# Fitting an antibody to a dinitrogenase cofactor biosynthesis domain

An acidic loop, exposed backbone and scattered hydrophobic side chains pose a mixed chemical problem. A binder must cover the greasy surfaces while replacing the hydrogen bonds that polar groups lose when water is pushed away. Such a site occurs on our target, a dinitrogenase iron-molybdenum cofactor biosynthesis domain-containing protein from the Terrabacteria group.

Target sequence: MKFAFLIMGDFNSTTDRAFIHNGQAQIIGVSNIQDATAVAKELYKDGIHCIELCGAFGEAGAKKIIDVTENKIPIGYITHLPEQYEVYKKFFNLNK

Starting antibody Fv: VH: QVQLVESGPGRVKPSQTLSLTCTVSGDSIRNIFLSWNWIRQPAGKELEWIGRIGARGTTYYNPSLKSRVTISVDRSKNEFSLTLNSVTAADTAVYFCGRLLFVFGKDYWGQGTLVTVSS VL: AIQMTQSPSTLSASVGDRVTITCRASQDDYIIVAWYQQKPGKAPKLLIYDDSRLASGVPTRFSGSGSGTEFTLTISSLQPDDFASYYCQQQDNPFTFGRGTKVEIK

The predicted pose of the binder on its target:
Amino acid sequence: MKFAFLIMGDFNSTTDRAFIHNGQAQIIGVSNIQDATAVAKELYKDGIHCIELCGAFGEAGAKKIIDVTENKIPIGYITHLPEQYEVYKKFFNLNK
Amino acid sequence: QVQLVESGPGRVKPSQTLSLTCTVSGDSIRNIFLSWNWIRQPAGKELEWIGRIGARGTTYYNPSLKSRVTISVDRSKNEFSLTLNSVTAADTAVYFCGRLLFVFGKDYWGQGTLVTVSS
Amino acid sequence: AIQMTQSPSTLSASVGDRVTITCRASQDDYIIVAWYQQKPGKAPKLLIYDDSRLASGVPTRFSGSGSGTEFTLTISSLQPDDFASYYCQQQDNPFTFGRGTKVEIK
């Protein structure tokens, strides 16, 4: 099984990659949704089995990744438990 | 509490360089997961996105302005800046800085600063 | 760059009316849309993000829908506080705003 986790930020998706267990799992920094879709297409063509997305993708971002992988592989994105909502809001300065 | 404040001259002469600084408090421009934006609005006209910069200095610019615009960060002061060269009267606008974070349902805008290009 | 064509440019309505504002993107390049409200002399206020999710503190009479190249902001029952200008924005590289829709009292 090959797995990739995409994280959104000020990254270069060519160089901001980390691999574990001989590339069976990898983490890739992507700069925006368009960069993420290009990376996802590449991974899909190369036989990736599952892509996980950081919370910055949201539902709409995840749907774009599902589309470019033809709805043929598992695509997930990070959400938060209700009891963590206030912790999350404080950490990201989302209050008021 | 996150706060963004624009500062710089309110008037710039034609053909000169417009320079603005956005001072950020309550958040860090070193945060790799955020990006920092400049937006402008001429009186009675639509919003125009100018560009953005990330923590590592990666920039994206509006193609219509790219030849004249530079955005930079000063990590020691927690600030980011806009430089627009060769200004004309068409560059007269209210300039906003912003932390735009669509996924989390919260963004932060400065109050805006009017820059007038006139002799 | 993707152009956002927003319609109508001006809309006259009465309190209680259902208001619909549309944004069309010039091409389907994996667009995600936000909607902003702006009152004179103020910075824009985020209403809708991620195509359809309400921003913090926004009344439920506001809703967003759409995908691909067609996106809609709906105000189910217009209130006095809702007379303002509305802008769509797409999250692409570069970001693009629509030209705005002014919602005026009839």
């Amino acid at each position: 099984m090959k797995f990739a986790f995409l994280i959104m930020g000020d990254f270069n998706s060519t160089t901001d990659r980390a691999f574990i267990h001989n590339g069976q799992a990898q983490i890739i920094g992507v700069s925006n949704i368009q960069d993420a879709t290009a990376v996802a297409k590449e991974l899909y063509k190369d036989g990736i089995h599952c892509i996980e997305l950081c919370g910055a993708f949201g539902e709409a971002g995840a749907k774009k990744i599902i589309d470019v992988t033809e709805n043929k592989i598992p695509i997930g994105y990070i959400t938060h438990l209700p009891e963590q909502y206030e912790v999350y809001k404080k950490f990201f300065n989302l209050n008021k | 509490q996150v706060q963004l404040v624009e500062s710089g001259p309110g008037r710039v002469k034609p053909s000169q360089t417009l320079s603005l600084t956005c001072t950020v408090s309550g958040d860090s421009i070193r945060n790799i997961f955020l990006s920092w934006n400049w937006i402008r609005q001429p009186a009675g006209k639509e919003l125009e996105w100018i560009g953005r910069i990330g923590a590592r200095g990666t920039t994206y610019y509006n193609p219509s302005l790219k030849s004249r615009v530079t955005i930079s960060v000063d990590r020691s002061k927690n600030e980011f800046s806009l430089t627009l060269n060769s200004v004309t009267a068409a560059d007269t606008a209210v300039y906003f800085c912003g932390r735009l974070l669509f996924v989390f349902g919260k963004d932060y805008w400065g109050q805006g600063t009017l820059v007038t290009v006139s002799s | 760059a993707i152009q956002m064509t927003q319609s109508p440019s001006t809309l006259s309505a009465s309190v209680g009316d259902r208001v619909t504002i549309t944004c069309r993107a010039s091409q389907d390049d994996y667009i995600i849309v936000a909607w902003y409200q702006q009152k004179p002399g103020k910075a824009p206020k985020l209403l809708i993000y991620d195509d359809s999710r309400l921003a913090s503190g926004v009344p439920t009479r506001f809703s967003g829908s759409g995908s691909g190249t067609e996106f809609t902001l709906t105000i189910s029952s217009l209130q006095p506080d809702d007379f303002a200008s509305y802008y769509c924005q797409q999250q692409d590289n570069p970001f693009t705003f629509g030209r705005g829709t002014k919602v005026e009292i009839k």

All structures and binding outcomes here are computed, and none has been tested by experiment. Numbering is sequential along each chain and follows no antibody scheme.

At the start, CDR-H1 and CDR-H2 meet the target loop around Asp10 and Phe11. CDR-H3 reaches target Ala56 and the C-terminal region, while the light chain lies against the helices bearing target Gln34 and Lys64. Each variant is made from, and compared with, the best design so far, called the template.

## CDR-H3 and the neighboring light-chain loops

For this binder, tyrosine in place of heavy-chain Phe102, with serine in place of light-chain Asp92, is predicted to help binding. The phenylalanine, in CDR-H3, has no lasting contact, whereas the tyrosine rests against target Phe57 and hydrogen-bonds to the backbone of Ala56 and Phe57. In CDR-L3, serine only grazes target Gln34, which the aspartate lay against. The new hydroxyl plausibly anchors the ring, though removing a charge may also contribute. Both edits enter the template.

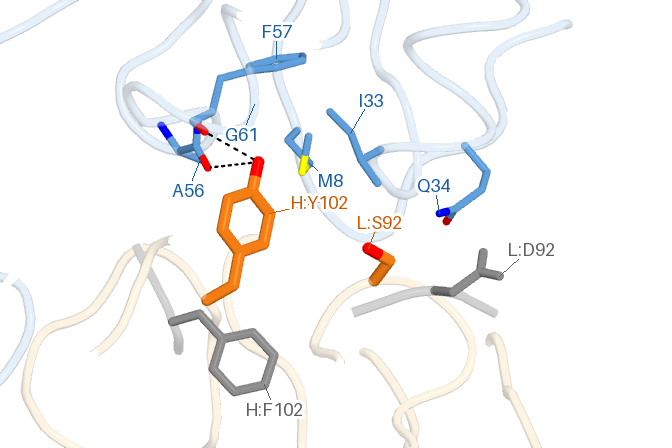
Tyrosine in place of heavy-chain Phe102 and serine in place of light-chain Asp92, with old side chains gray, new ones orange, and target residues including Gln34, Ala56 and Phe57 blue. These views use one predicted model apiece and draw its polar contacts as dashes; the discussion ignores those that don't recur across predictions.

Owing to asparagine in place of heavy-chain Thr58 and tyrosine in place of light-chain Asp50, the modelled complex weakens. The asparagine preserves a CDR-H2 hydrogen bond to target Asp10. In CDR-L2, the aspartate's bonds to the backbone of target Glu59 and Ala60 give way to tyrosine bonds at Ala56 and Phe57, the very ones heavy-chain Tyr102 now loses. The tyrosines appear to compete for the same backbone. Neither edit is kept.

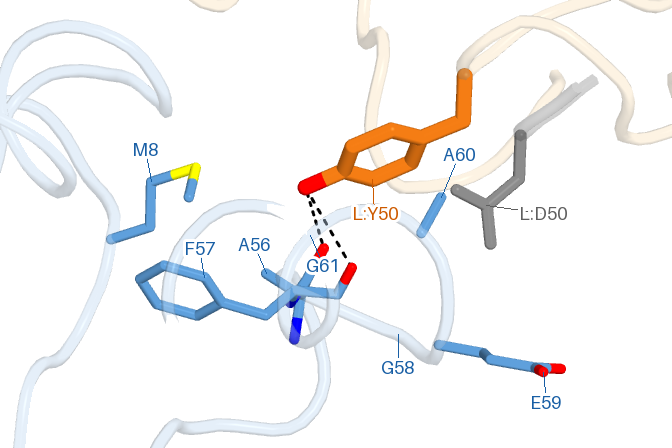
Tyrosine in place of light-chain Asp50, with target Ala56, Phe57, Glu59 and Ala60.

In silico, glycines in place of heavy-chain Val103 and Asp107 should raise affinity for the target. The valine's contact with target Ala56 disappears, the aspartate had no stable partner, and both glycines merely skim the surface. Nearby, heavy-chain Tyr102 gives up its backbone bonds, settles against target Gly9 and Asp10, and hydrogen-bonds to Asp10. Glycine's conformational freedom may let CDR-H3 seat the ring differently. Both glycines are carried forward.

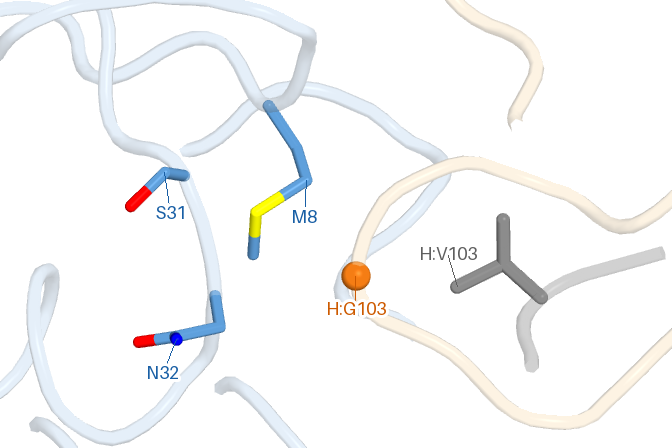
Glycine in place of heavy-chain Val103 near target Met8, Ser31 and Asn32, with the old binder laid onto the new pose.

## The target's Asp10 loop and C-terminal tail

For this binder, leucine in place of heavy-chain Ile32, with aspartate in place of light-chain Tyr49, is expected to hinder binding. In CDR-H1, leucine retains the backbone-to-backbone bond with target Asp10 and the contact with Phe11, but no longer nestles against Asp10. The light-chain framework edit removes a glancing contact with target Leu94. These small differences do not clearly explain the loss, and the template stands.

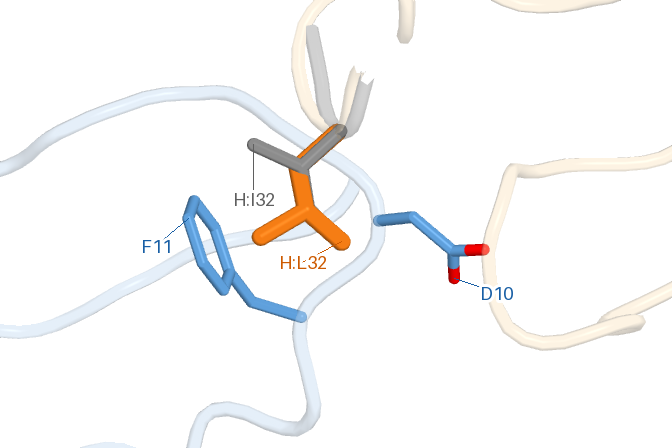
Leucine in place of heavy-chain Ile32, beside target Asp10 and Phe11.

Owing to phenylalanine in place of heavy-chain Tyr102 and isoleucine in place of heavy-chain Tyr108, the complex is predicted to weaken. Without its hydroxyl, ring 102 loses the hydrogen bond to target Asp10 and trades Gly9 and Asp10 for Met8, while staying against Ser31. The isoleucine still reaches target Lys96 but lets go of Asn95. Either loss could be responsible, and both edits are dropped.

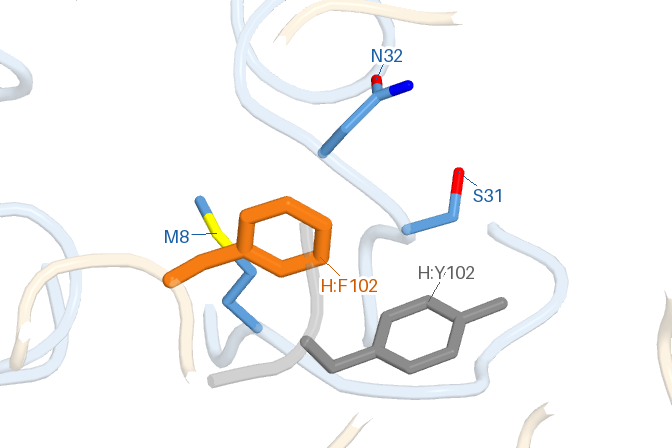
Phenylalanine in place of heavy-chain Tyr102 near target Met8, Ser31 and Asn32, with the old binder laid onto the new pose.

In silico, aspartate in place of heavy-chain Ile32, threonine in place of heavy-chain Arg99 and isoleucine in place of light-chain Asn93 should sharply lower affinity. In the template, these positions respectively lie against target Asp10 and Phe11, bond to the backbone of target Asn93, and brush target Asn32. The variant cannot be placed reliably on the target, so its contacts are unknown. Repulsion between the new carboxylate and target Asp10 is one plausible cause. The template is unchanged.

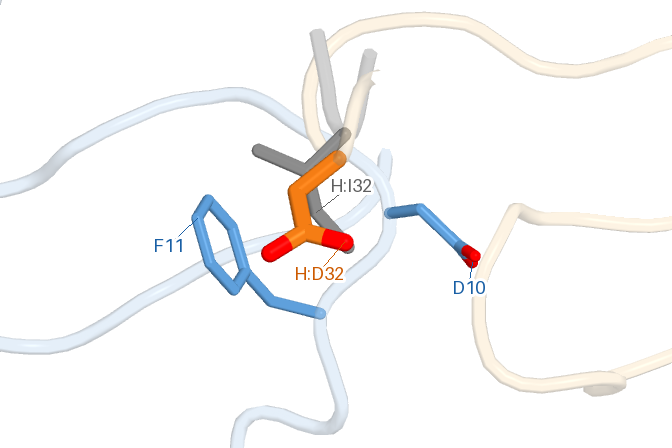
Aspartate in place of heavy-chain Ile32, with target Asp10 and Phe11.

For this binder, leucine in place of heavy-chain Arg99, with serine in place of heavy-chain Gly107, is predicted to hinder binding severely. The arginine's bond to the backbone of target Asn93 vanishes, as does the glycine's faint contact with Leu94, and neither replacement finds a steady partner. The binder shifts, and heavy-chain Tyr102 loses its hold on target Gly9 and Asp10. This suggests that the base of CDR-H3 helps position the rest of the loop. The edits are discarded.

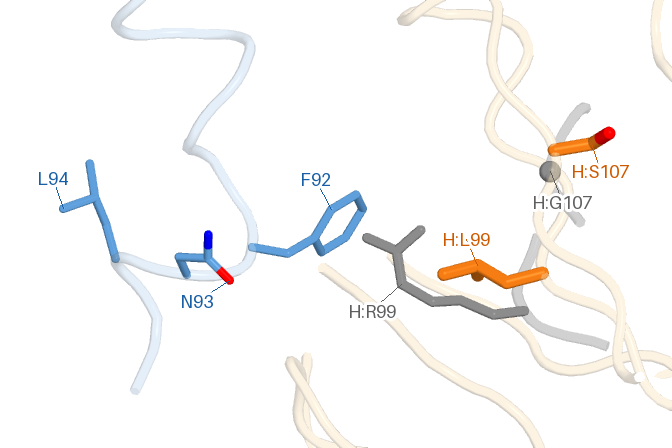
Leucine in place of heavy-chain Arg99 and serine in place of heavy-chain Gly107, with target Phe92, Asn93 and Leu94.

## The CDR-H3 tip and its flanking loops

Owing to tyrosine in place of heavy-chain Phe104 and asparagines in place of light-chain Asp29 and Gln91, the modelled complex strengthens. The phenylalanine sits among target Met8, Ile33, Ala56 and Phe57. The tyrosine instead covers Cys54, Gly55, Ala56 and Phe92 and hydrogen-bonds to the Gly55 backbone. Glycine leaves backbone accessible, which may suit a flat ring with a polar tip.

Meanwhile, heavy-chain Tyr102 exchanges target Asp10 for backbone bonds to Gly9 and Ser31. Light-chain Asn29 keeps a backbone bond to target Gln34, and light-chain Asn91 just reaches Ile33 and Gln34, where the glutamine had no steady contact. The new tyrosine changes contacts most, but its effect is not isolated. All three edits join the template.

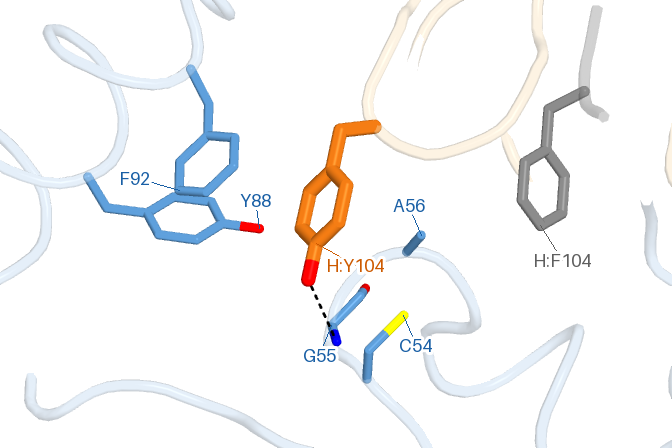
Tyrosine in place of heavy-chain Phe104 near target Cys54, Gly55, Ala56 and Phe92, with the old binder laid onto the new pose.

In silico, serine in place of heavy-chain Arg30 and valine in place of heavy-chain Ile32 should not appreciably alter affinity. Position 30 engages the target with neither side chain. Valine, β-branched and hydrophobic like isoleucine, reproduces its contacts with target Asp10 and Phe11, which probably explains the tolerance. The template stays as it is.

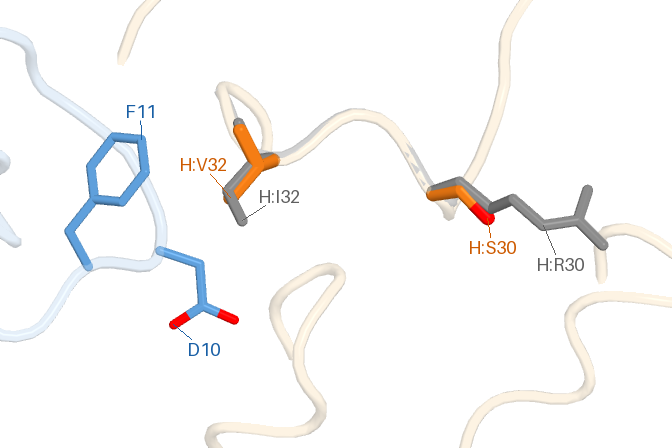
Valine in place of heavy-chain Ile32 and serine in place of heavy-chain Arg30, with target Asp10 and Phe11.

For this binder, isoleucine in place of light-chain Asn29, with tyrosine in place of light-chain Ser92, is expected to hinder binding. Both positions keep their contacts with target Gln34, so nothing local accounts for the result. Farther away, heavy-chain Tyr102 returns to target Asp10 and loses its bonds to Gly9 and Ser31, so the cost may be indirect. Neither edit is retained.

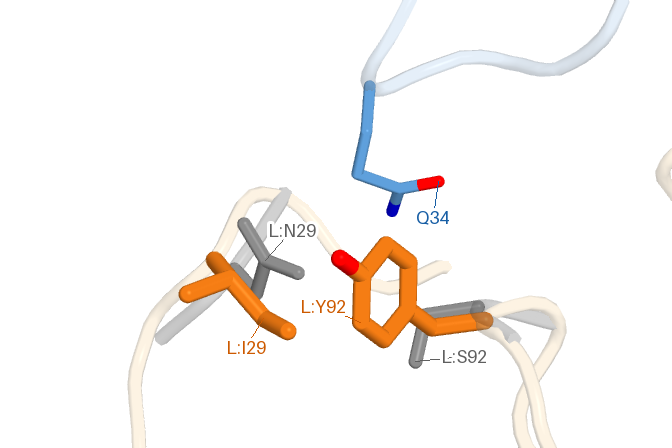
Tyrosine in place of light-chain Ser92 and isoleucine in place of light-chain Asn29, around target Gln34.

Owing to isoleucine in place of heavy-chain Phe33, lysine in place of light-chain Asn29 and aspartate in place of light-chain Asn93, the complex is computed to weaken. The CDR-H1 phenylalanine covers target Ile7 and Phe11, whereas isoleucine meets Phe92 instead. The lysine keeps the backbone bond to target Gln34, and the aspartate turns a faint contact with Asn32 into a hydrogen bond. However, heavy-chain Arg99 and Tyr102 lose their bonds to target Asn93 and Gly9, respectively. The losses apparently outweigh the gain, and the template stands.

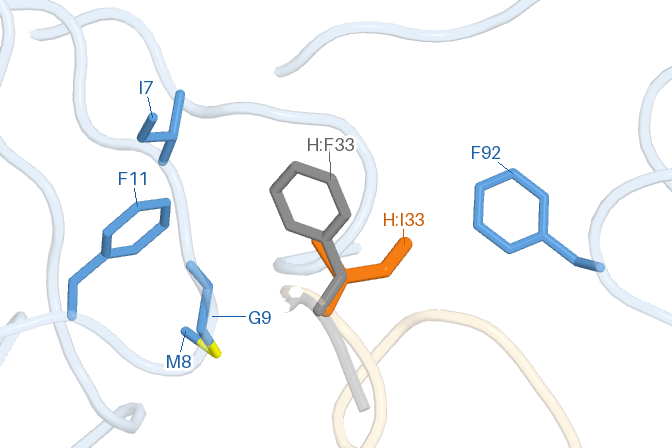
Isoleucine in place of heavy-chain Phe33, with target Ile7, Phe11 and Phe92.

## Heavy-chain loops around target Asp10 and Phe11

In silico, asparagine in place of heavy-chain Arg56, tryptophan in place of heavy-chain Gly103 and asparagine in place of light-chain Ser92 should greatly lower affinity. The CDR-H2 asparagine retains the contacts with target Asp10 but loses the salt bridge to Asp16. Tryptophan presses against target Met8 and Ala56, which glycine only skimmed, while heavy-chain Tyr102 loses its backbone bonds. Light-chain position 92 stays against target Gln34. Lost charge pairing and a crowded CDR-H3 are both credible causes. No edit is kept.

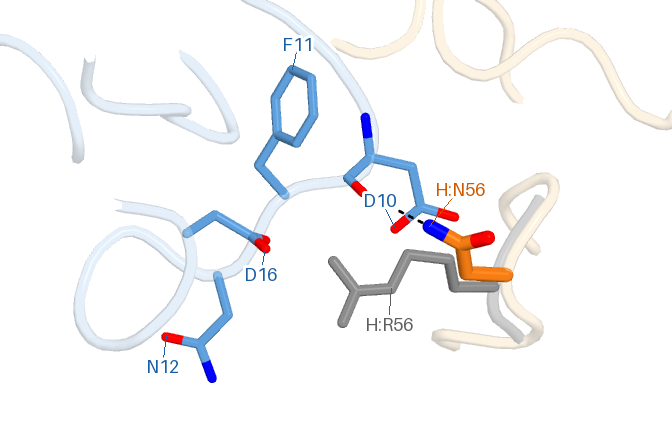
Asparagine in place of heavy-chain Arg56, with target Asp10, Phe11, Asn12 and Asp16.

For this binder, leucine in place of heavy-chain Phe33, with serine in place of light-chain Asn91, is predicted to hinder binding. Leucine gives up target Ile7 and Phe11 and only grazes Met8, Gly9 and Phe92. Light-chain position 91 makes marginal contact either way. Since isoleucine at heavy-chain 33 also misses this hydrophobic patch, covering it seems to need the aromatic ring. The template is unchanged.

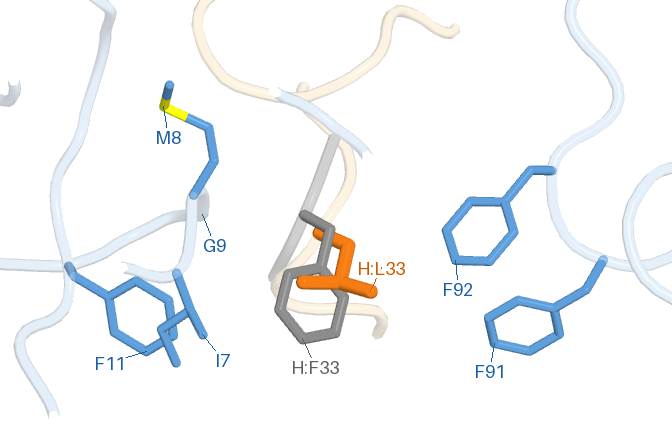
Leucine in place of heavy-chain Phe33, with target Ile7, Met8, Gly9, Phe11 and Phe92.

With glycine in place of heavy-chain Ala55, phenylalanine in place of heavy-chain Tyr102 and asparagine in place of light-chain Ser92, the modelled complex stays about as strong as before. Ring 102 loses its hydrogen bonds but remains against target Gly9, Ser31 and Asn32, and the other edited positions keep their contacts. New bonds from the heavy-chain Gly57 backbone to target Asp10 and from light-chain Asn91 to target Gln34 may compensate. The hydroxyl thus appears dispensable in this setting, though the template is not replaced.

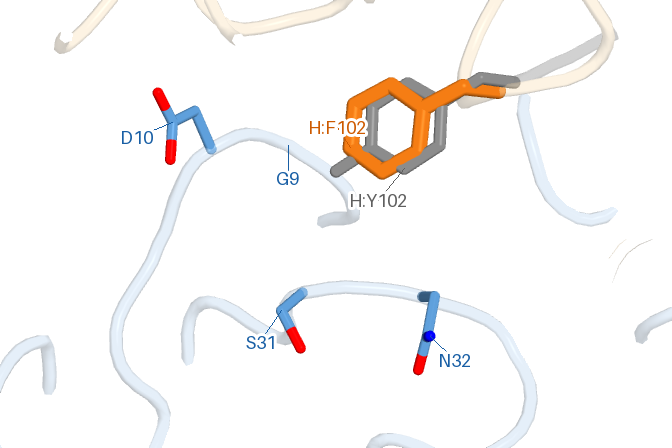
Phenylalanine in place of heavy-chain Tyr102, with target Gly9, Asp10, Ser31 and Asn32.

In silico, valine in place of heavy-chain Ile32 and glycine in place of heavy-chain Ala55 should leave affinity about the same. Both keep their backbone bonds to target Asp10, although the valine side chain now rests only against Phe11. The backbones of heavy-chain Gly57 and Thr58 gain bonds to Asp10, while light-chain Ile31 loses its bond to target Lys64. These changes seem to balance, and the template stays.

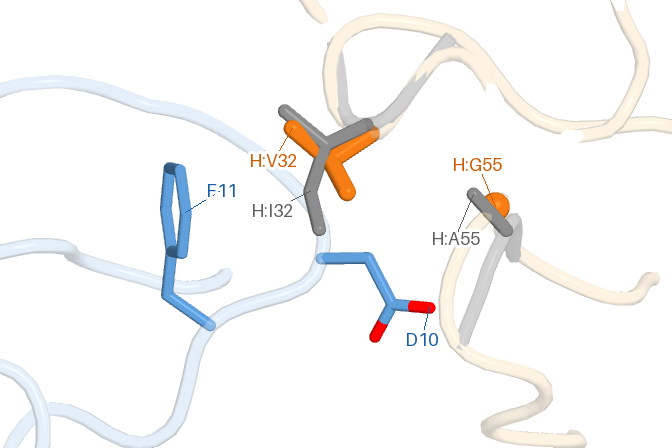
Valine in place of heavy-chain Ile32 and glycine in place of heavy-chain Ala55, with target Asp10 and Phe11.

For this binder, aspartate in place of heavy-chain Ile32, phenylalanine in place of heavy-chain Tyr60 and isoleucine in place of light-chain Asp50 are predicted to hinder binding severely. In the template, the latter two positions only brush target Ser31 and Ala60, while heavy-chain Ile32 sits against Asp10 and Phe11. Again no trustworthy bound arrangement emerges. Both variants with this behavior share the new aspartate, which supports charge repulsion without proving it. The edits are dropped.

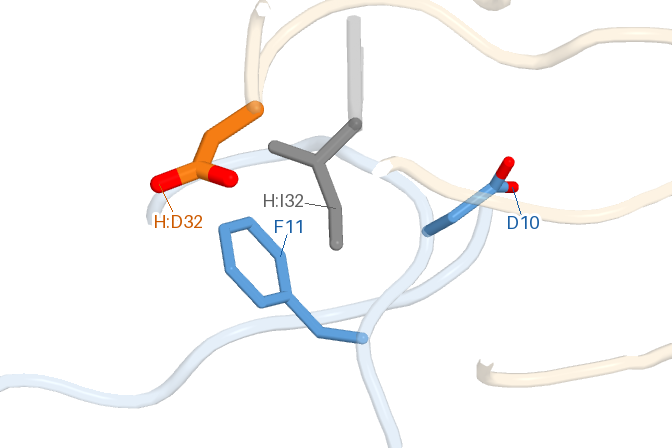
Aspartate in place of heavy-chain Ile32, shown with target Asp10 and Phe11.

## The interface as a whole

The best design carries heavy-chain Tyr102, Gly103, Tyr104 and Gly107 with light-chain Asn29, Asn91 and Ser92. It is predicted to bind far better than the starting antibody, and its interface is modelled with confidence.

Final design: VH: QVQLVESGPGRVKPSQTLSLTCTVSGDSIRNIFLSWNWIRQPAGKELEWIGRIGARGTTYYNPSLKSRVTISVDRSKNEFSLTLNSVTAADTAVYFCGRLLYGYGKGYWGQGTLVTVSS VL: AIQMTQSPSTLSASVGDRVTITCRASQDNYIIVAWYQQKPGKAPKLLIYDDSRLASGVPTRFSGSGSGTEFTLTISSLQPDDFASYYCQQNSNPFTFGRGTKVEIK

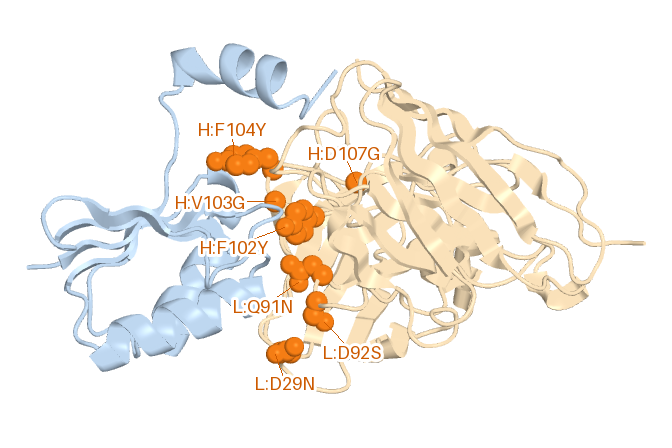
The whole final complex, with the target pale blue, the binder pale orange and side chains that differ from the start as orange spheres.

Because the edits come in groups, preferences at single positions remain inferences. At the target's Asp10 loop, the predictions favor isoleucine or valine at heavy-chain 32, phenylalanine at heavy-chain 33 over target Ile7 and Phe11, and arginine at heavy-chain 56 paired with target Asp16. In CDR-H3, they favor Arg99 bonded to the target's tail, an aromatic ring at 102, tyrosine at 104 against exposed backbone, and glycines at 103 and 107. The light chain holds target Gln34 and Lys64 through CDR-L1 backbone bonds, and a small polar residue seems to suit light-chain 92.

The same predictions argue against an acid at heavy-chain 32, an aliphatic residue at heavy-chain 33, the loss of either interface arginine, added bulk at the CDR-H3 glycines, and tyrosine at light-chain 50 or 92.